How does a binder grip a surface where greasy side chains sit among charges, amides and exposed backbone? Covering the nonpolar parts is favorable, but each polar group that loses its water needs a new partner. That is the problem posed by a patch of helices and loops on sugar fermentation stimulation protein B, from Gammaproteobacteria.

The target sequence: MSDVNSKGSQKKGQLSSTEKNWHRADIIAAIRKQGTTLSELSRQAGLHQRTLYNVLERPWSKAEKIVSDCIGVPVEEIWPERYKSQLMKEK

The starting nanobody: EVQLVESGGRLVRTGGSLRLSCAASGFTSSLKIMGWFRQAPGKEREVVAAIRTKNGGTTHASFVKGRFTISRDNAKNTVYLQMNSLKPEDTAVYYCAATRTFIFSQEEAIDYWGQGTQVTVSS

Modelled complex:
Amino acid sequence: MSDVNSKGSQKKGQLSSTEKNWHRADIIAAIRKQGTTLSELSRQAGLHQRTLYNVLERPWSKAEKIVSDCIGVPVEEIWPERYKSQLMKEK
Amino acid sequence: EVQLVESGGRLVRTGGSLRLSCAASGFTSSLKIMGWFRQAPGKEREVVAAIRTKNGGTTHASFVKGRFTISRDNAKNTVYLQMNSLKPEDTAVYYCAATRTFIFSQEEAIDYWGQGTQVTVSS
């Protein structure tokens, strides 16, 4: 939890960087700042309340878009490591 | 209880620009995300851009590549799509869409649709 304050959400260049995924704590915090939770998003998507948490562990394009919809940040900014080849193709 | 009315679609030449507008009326305080989908002939509707009503955060589909910009006038509950460097591939019916949930990228999650406005880009 302490690393949330060191580099992640507080460095705009780091968050917009093409190098590193957001820390899971920063993703969860961004969702809560919108007034919801990952569990609530999971239920809104028609899934079990724990299911959407899997997006924090592994690539899952549908769930990534749901998180992106919620926090208003593109998937390739939240998870650049997951979209690295797509970013290269789009130049 | 929410109505969305689009305007601005027309015929333009390749390379041209166009601004679409969507006015929301009714119980608009419930809306979490507003934005645009498009549907080309023979294709499924696809998300183009979206804006969060709470903080103004925007997302754009990757095919937009900086050519389109979504914005919102909070006072008027109006959302705009500025479309630049238009290509024939952008020809589609553009739909304003809004949801009361935090999910926008899926057609099935949309609570309110506009009537659609035709954009045609000639070569």
């Amino acid at each position: 939890m302490s690393d949330v304050n060191s580099k992640g959400s507080q460095k705009k260049g780091q968050l917009s960087s093409t190098e590193k995924n957001w820390h899971r704590a920063d993703i969860i915090a961004a969702i809560r700042k919108q007034g919801t939770t990952l569990s609530e998003l999971s239920r809104q998507a028609g899934l079990h309340q724990r299911t959407l948490y899997n997006v924090l562990e592994r690539p899952w394009s549908k769930a990534e878009k749901i998180v992106s919809d919620c926090i208003g940040v593109p998937v390739e900014e939240i998870w650049p490591e997951r979209y690295k080849s797509q970013l290269m193709k789009e130049k | 209880e929410v109505q969305l009315v689009e305007s601005g679609g027309r015929l333009v030449r390749t390379g041209g620009s166009l601004r679409l507008s969507c006015a929301a009326s009714g119980f608009t305080s419930s809306l979490k995300i507003m934005g645009w989908f498009r549907q080309a002939p023979g294709k499924e509707r696809e998300v183009v851009a979206a804006i969060r009503t709470k903080n103004g955060g925007t997302t754009h589909a990757s095919f937009v590549k900086g050519r389109f910009t979504i914005s919102r006038d909070n006072a008027k509950n109006t959302v705009y799509l500025q479309m630049n460097s238009l290509k024939p591939e952008d020809t589609a019916v553009y739909y304003c869409a809004a949801t009361r949930t935090f999910i926008f990228s899926q057609e099935e999650a949309i609570d309110y649709w506009g009537q659609g406005t035709q954009v045609t880009v000639s070569s």

All structures and binding outcomes here are computed predictions, and none comes from an experiment. Residues are numbered sequentially along each chain, not by an antibody scheme. Each candidate makes replacements in the running best, initially the starting nanobody, and is compared with it.

## Isoleucine at 52

What does R52→I do in CDR2?

Prediction: The candidate comes out far behind. Arginine forms a salt bridge with target D69, hydrogen-bonds to its backbone and rests against target G72. With isoleucine, the nanobody has no reliable placement, perhaps because a hydrocarbon cannot supply those polar links.

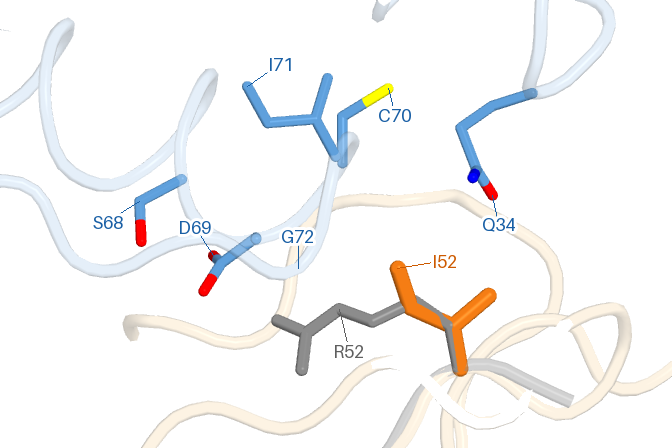
R52→I overlaid on the earlier pose, with the old side chain gray, the new one orange and target residues, including D69 and G72, blue. Throughout, dashed lines are the polar contacts of just the one model drawn; the text goes by what most predictions agree on, which may be fewer bonds.

## Isoleucine at 101

How does T101→I fare in CDR3?

Prediction: It is a better predicted binder and becomes the running best. Both residues lie against target Q44, and isoleucine may cover the glutamine's carbon stem better. The gain comes although binder T59 and F104 each lose some packing.

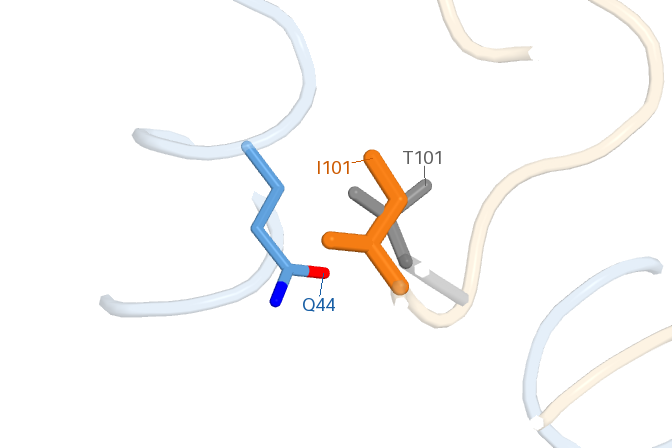
T101→I beside target Q44.

## Asparagine at 52

What happens with R52→N?

Prediction: The modelled interaction gets stronger, and N52 is kept. The salt bridge gives way to hydrogen bonds with target Q34 and the target C70 backbone. Binder N55 and T59 gain hydrogen bonds, while binder F102 loses its backbone ones. A compact amide seems to suit this spot better than a long charged arm.

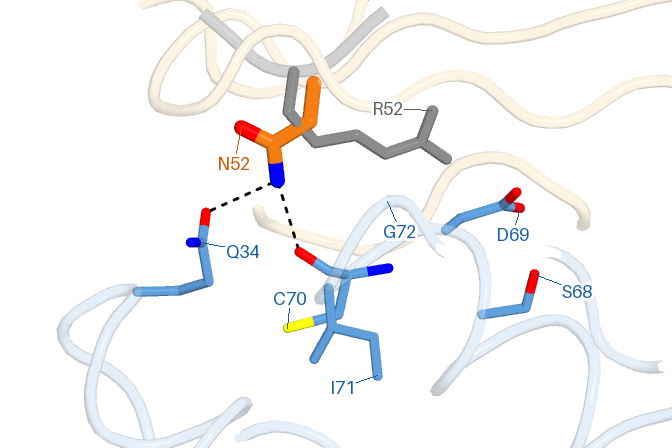
R52→N near target Q34, D69 and C70.

## Positions 52 and 105

What comes of N52→R/S105→A?

Prediction: This is a much poorer predicted binder. Arginine recovers its salt bridge with target D69, but the hydrogen bonds of binder N52, N55 and T59 disappear. In CDR3, A105 keeps a backbone bond to target D69 but leaves target K65. This pairing cannot tell us which replacement costs more.

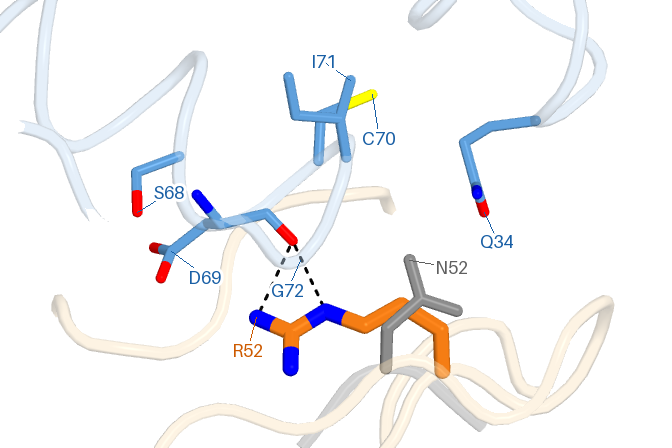
N52→R near target Q34, D69 and G72.

## Arginine at 55

How does CDR2 respond to N55→R?

Prediction: The replacement is predicted to diminish binding sharply. Asparagine hydrogen-bonds to the backbone of target I71, whereas arginine leans on target Q34. The longer side chain probably overshoots a partner that the short amide reaches neatly.

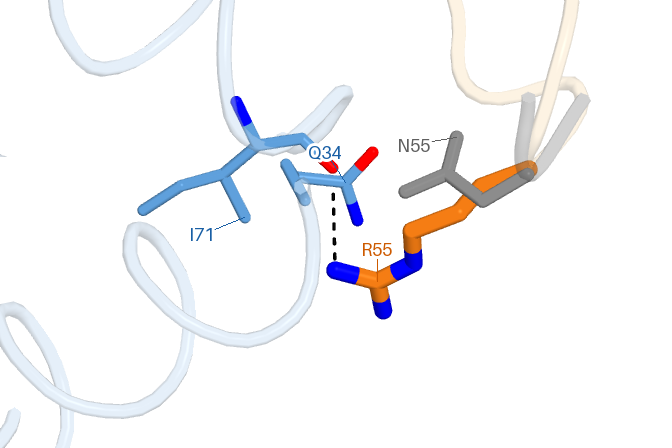
N55→R with target Q34 and I71.

## Leucine at 102

What does F102→L change in CDR3?

Prediction: Modelled binding is about level, so F102 stays. Leucine nestles against target Q34, T36 and C70 just as phenylalanine does, suggesting that nonpolar bulk matters more here than an aromatic ring.

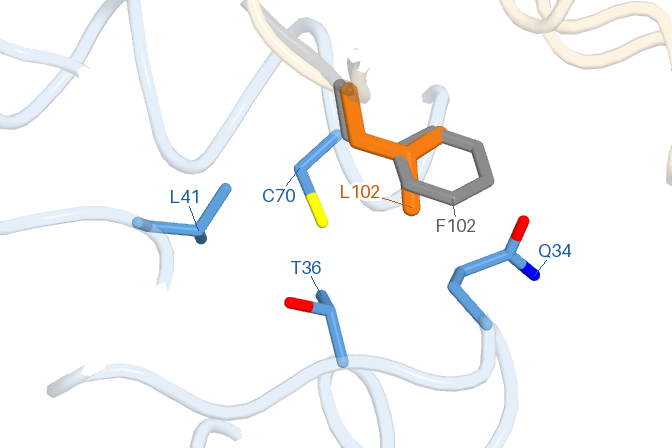
F102→L among target Q34, T36, L41 and C70.

## Isoleucine at 28

What about T28→I in CDR1?

Prediction: The candidate roughly ties with the running best and is not kept. Neither side chain makes lasting contact with the target, which likely explains the indifference.

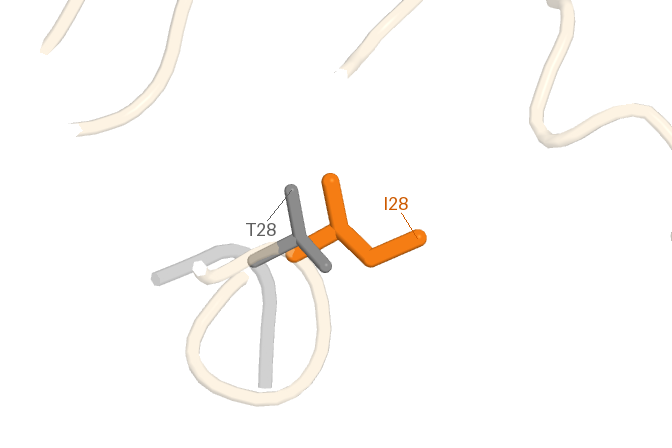
T28→I, with no target residue near enough to draw.

## Tyrosine at 101

Where does I101→Y leave the design?

Prediction: The modelled interaction gets much weaker. Tyrosine still lies against target Q44, and the backbone of binder F102 even gains a hydrogen bond to that residue. The contacts do not explain the loss, though the large ring may fit awkwardly.

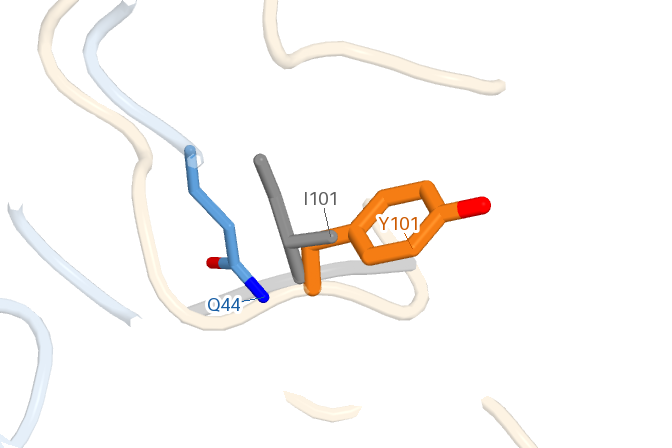
I101→Y beside target Q44.

## Positions 33 and 54

How does I33→N/K54→S play out across CDR1 and CDR2?

Prediction: The pair comes out far behind. Binder I33 sits against target D69, which asparagine only grazes. Serine hydrogen-bonds to target Q34, replacing lysine's bond to that residue's backbone. Binder T59 loses its bond to target D69, and new contacts from binder F102 evidently do not compensate. Neither replacement can be blamed alone.

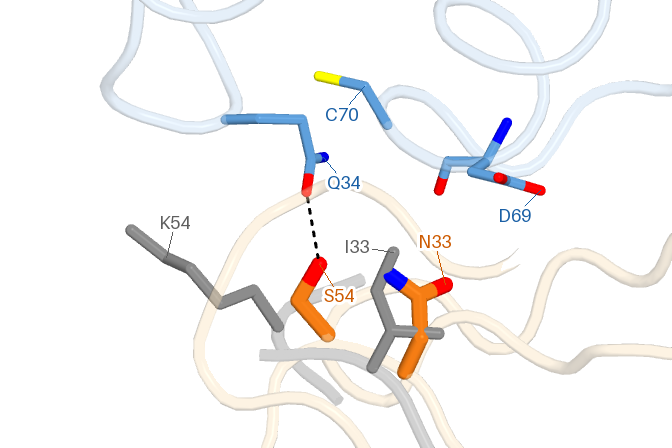
I33→N/K54→S with target Q34, D69 and C70.

## Arginine at 105

What is the effect of S105→R?

Prediction: It is predicted to diminish binding. Arginine gains a salt bridge with target D69, but serine's backbone hydrogen bond to that residue goes. Binder F104 and Q106 also lose their packing on target D69 and K62, respectively. Accommodating the charge pair may unsettle the loop.

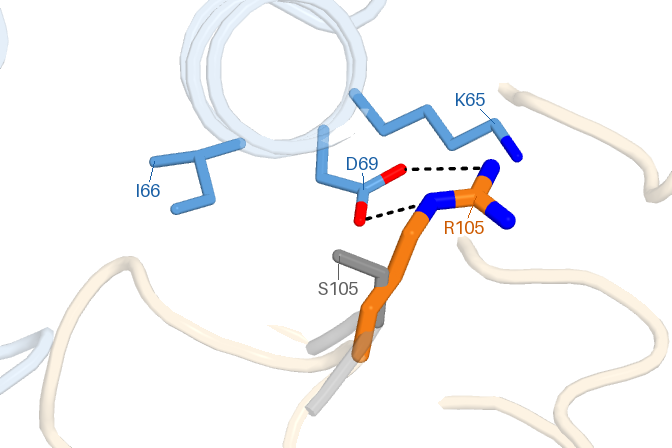
S105→R near target K65, I66 and D69.

## Alanine at 105

And S105→A by itself?

Prediction: The candidate is a far poorer predicted binder. Alanine still touches target K65, but the backbone bond to target D69 is lost, along with packing by binder F104 and Q106. Serine's hydroxyl, which bonds to target D69 in the starting design, may help position the loop. This replacement could account for much of the earlier N52→R/S105→A loss.

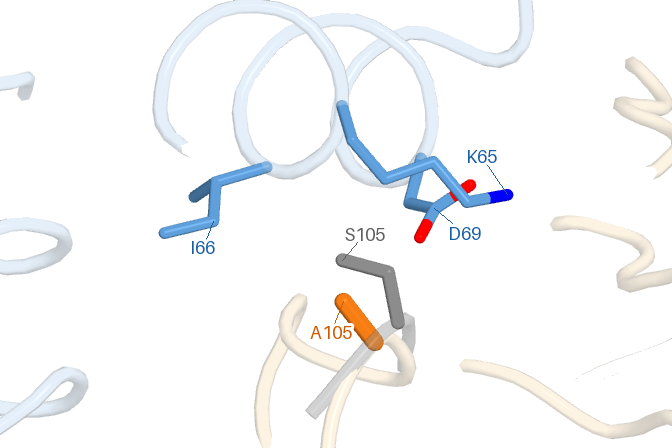
S105→A near target K65, I66 and D69.

## Glutamate at 54

What follows from reversing a charge with K54→E?

Prediction: The modelled interaction gets weaker. Lysine hydrogen-bonds to the backbone of target Q34, while glutamate hardly reaches that residue. A likely reason is that a carboxylate cannot donate a hydrogen bond to a backbone carbonyl.

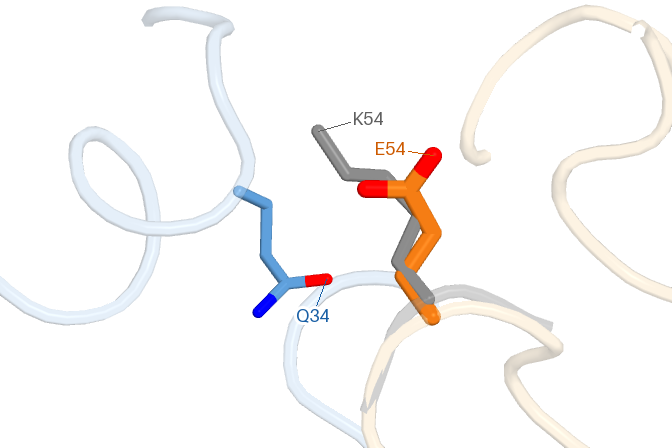
K54→E beside target Q34.

## Lysine at 104

How does CDR3 take F104→K?

Prediction: It falls far behind the running best. Phenylalanine rests against target D69, and although lysine could in principle pair with that acid, no dependable binding arrangement emerges. The ring may support the loop's shape, but there are no new contacts to check that against.

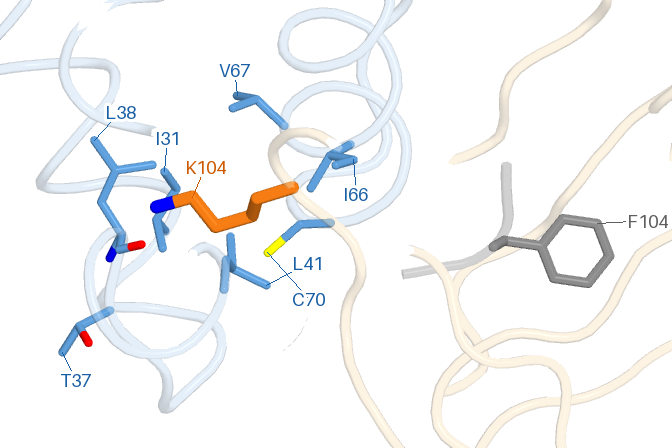
F104→K overlaid on the earlier pose, near target residues including L38, L41, I66 and C70.

## Leucines at 106 and 107

What does Q106→L/E107→L do further along CDR3?

Prediction: The pair is predicted to boost binding, and both leucines join the running best. L106 keeps glutamine's contact with target K62 and adds target A45, plausibly extending the nonpolar interface. Position 107 has no stable contact before or after, but removing its charge could matter, so the credit cannot be divided.

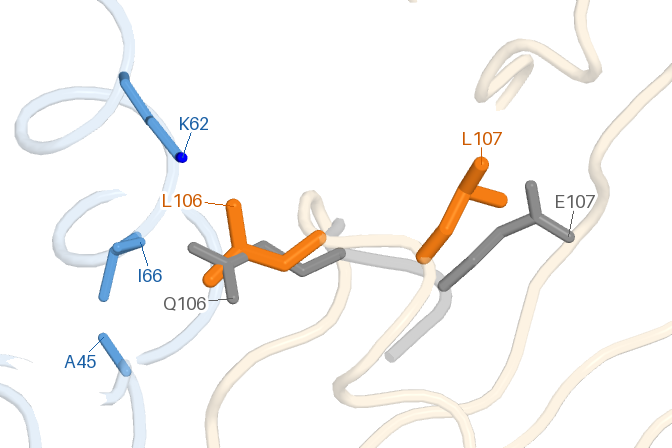
Q106→L/E107→L with target A45, K62 and I66.

## Positions 102 and 106

How does F102→Y/L106→F compare?

Prediction: It comes out behind. Tyrosine retains the contacts of binder F102 and adds a hydrogen bond to the target Q34 backbone. F106 stays on target K62 but trades target A45 for K65 and I66. Either burying the hydroxyl or shifting the packing could be the cost.

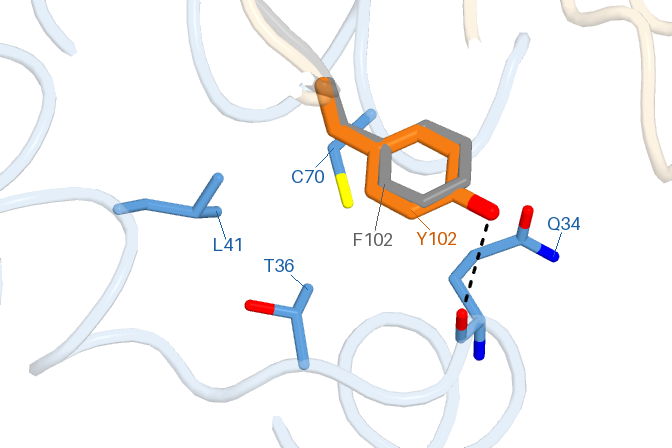
F102→Y among target Q34, T36, L41 and C70.

## Aspartate at 54

What does K54→D bring?

Prediction: The result is a poorer predicted binder. Lysine now bonds to the backbones of both target K33 and Q34, whereas aspartate only brushes Q34. As with glutamate, the missing donor seems to matter, despite a new backbone bond between binder T58 and target G72.

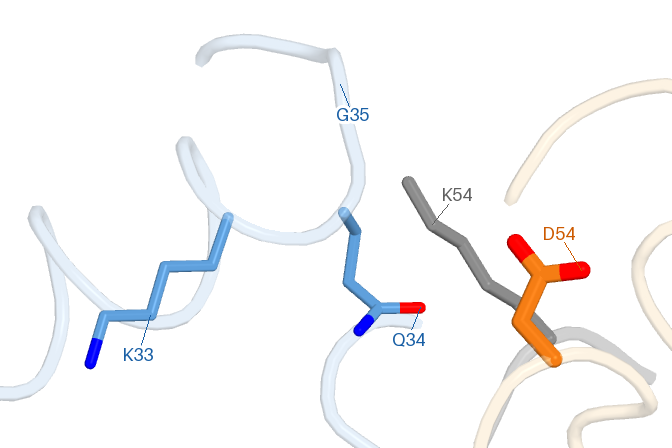
K54→D near target K33, Q34 and G35.

## Positions 33 and 52

Where does I33→L/N52→G land?

Prediction: The modelled interaction weakens. Leucine preserves the contact with target D69, but glycine loses asparagine's bonds to target Q34 and the backbones of target D69 and C70. Binder K54 lets go too, although binder N55 picks up target Q34. The contacts point toward glycine, but it is not tried alone.

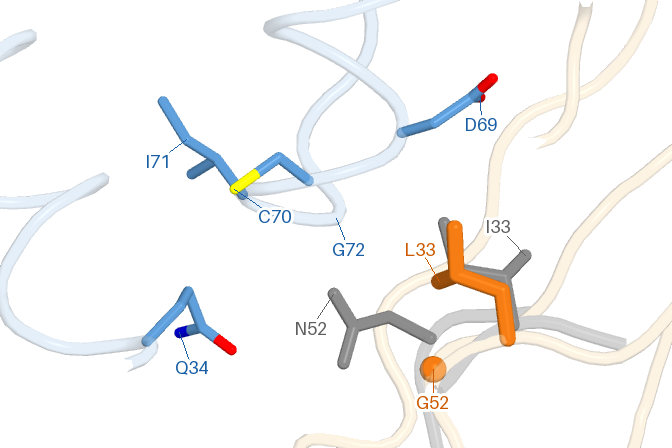
I33→L/N52→G near target Q34, D69 and C70.

## Aspartate at 106

What results from L106→D?

Prediction: It is predicted to diminish binding. Leucine lies against target A45 and K62, while aspartate holds no persistent contact, and binder I103 loses target L41. Despite the nearby lysine, this spot appears to reward packing over an opposite charge.

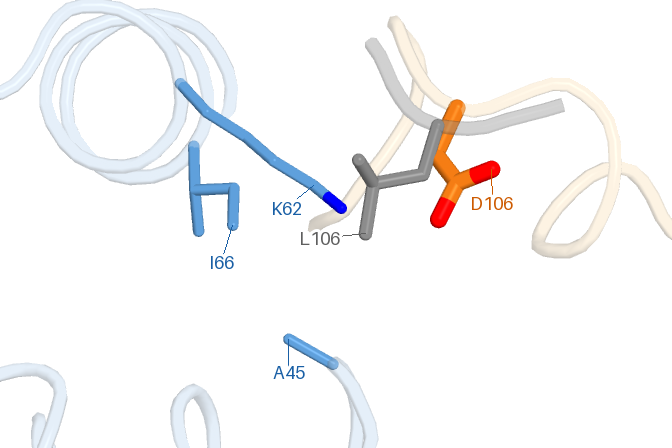
L106→D with target A45, K62 and I66.

## What the target wants

The best design overall carries R52→N/T101→I/Q106→L/E107→L. It comes out far ahead of the start in the prediction, with a confidently modelled interface.

Its sequence: EVQLVESGGRLVRTGGSLRLSCAASGFTSSLKIMGWFRQAPGKEREVVAAINTKNGGTTHASFVKGRFTISRDNAKNTVYLQMNSLKPEDTAVYYCAATRIFIFSLLEAIDYWGQGTQVTVSS

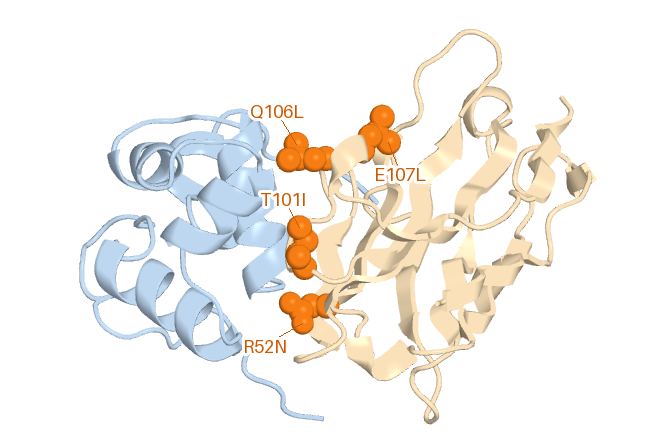
The whole final complex, with the target pale blue, the binder pale orange and side chains that differ from the start as orange spheres.

In CDR2, the predictions favor side chains that hydrogen-bond to the target's backbone. Binder N52 reaches target D69 and C70, as well as the Q34 side chain. Binder K54 reaches target K33 and Q34, and binder N55 reaches target I71.

In CDR3, they favor mostly nonpolar packing: I101 on target Q44, phenylalanine or leucine at 102 on target Q34, T36 and C70, and L106 on target A45 and K62. Binder I103, never varied, covers target L41, Q44, A45 and I66. Target D69 is held without a salt bridge, through packing by binder I33 and F104 and hydrogen bonds from the F104 backbone and the small, polar S105.

On the binder, the predictions argue against acids at 54 and 106, arginine at 55 or 105, lysine at 104, tyrosine at 101, isoleucine at 52 and alanine at 105. Across this site, they favor well-placed hydrogen bonds and snug packing over simply matching opposite charges.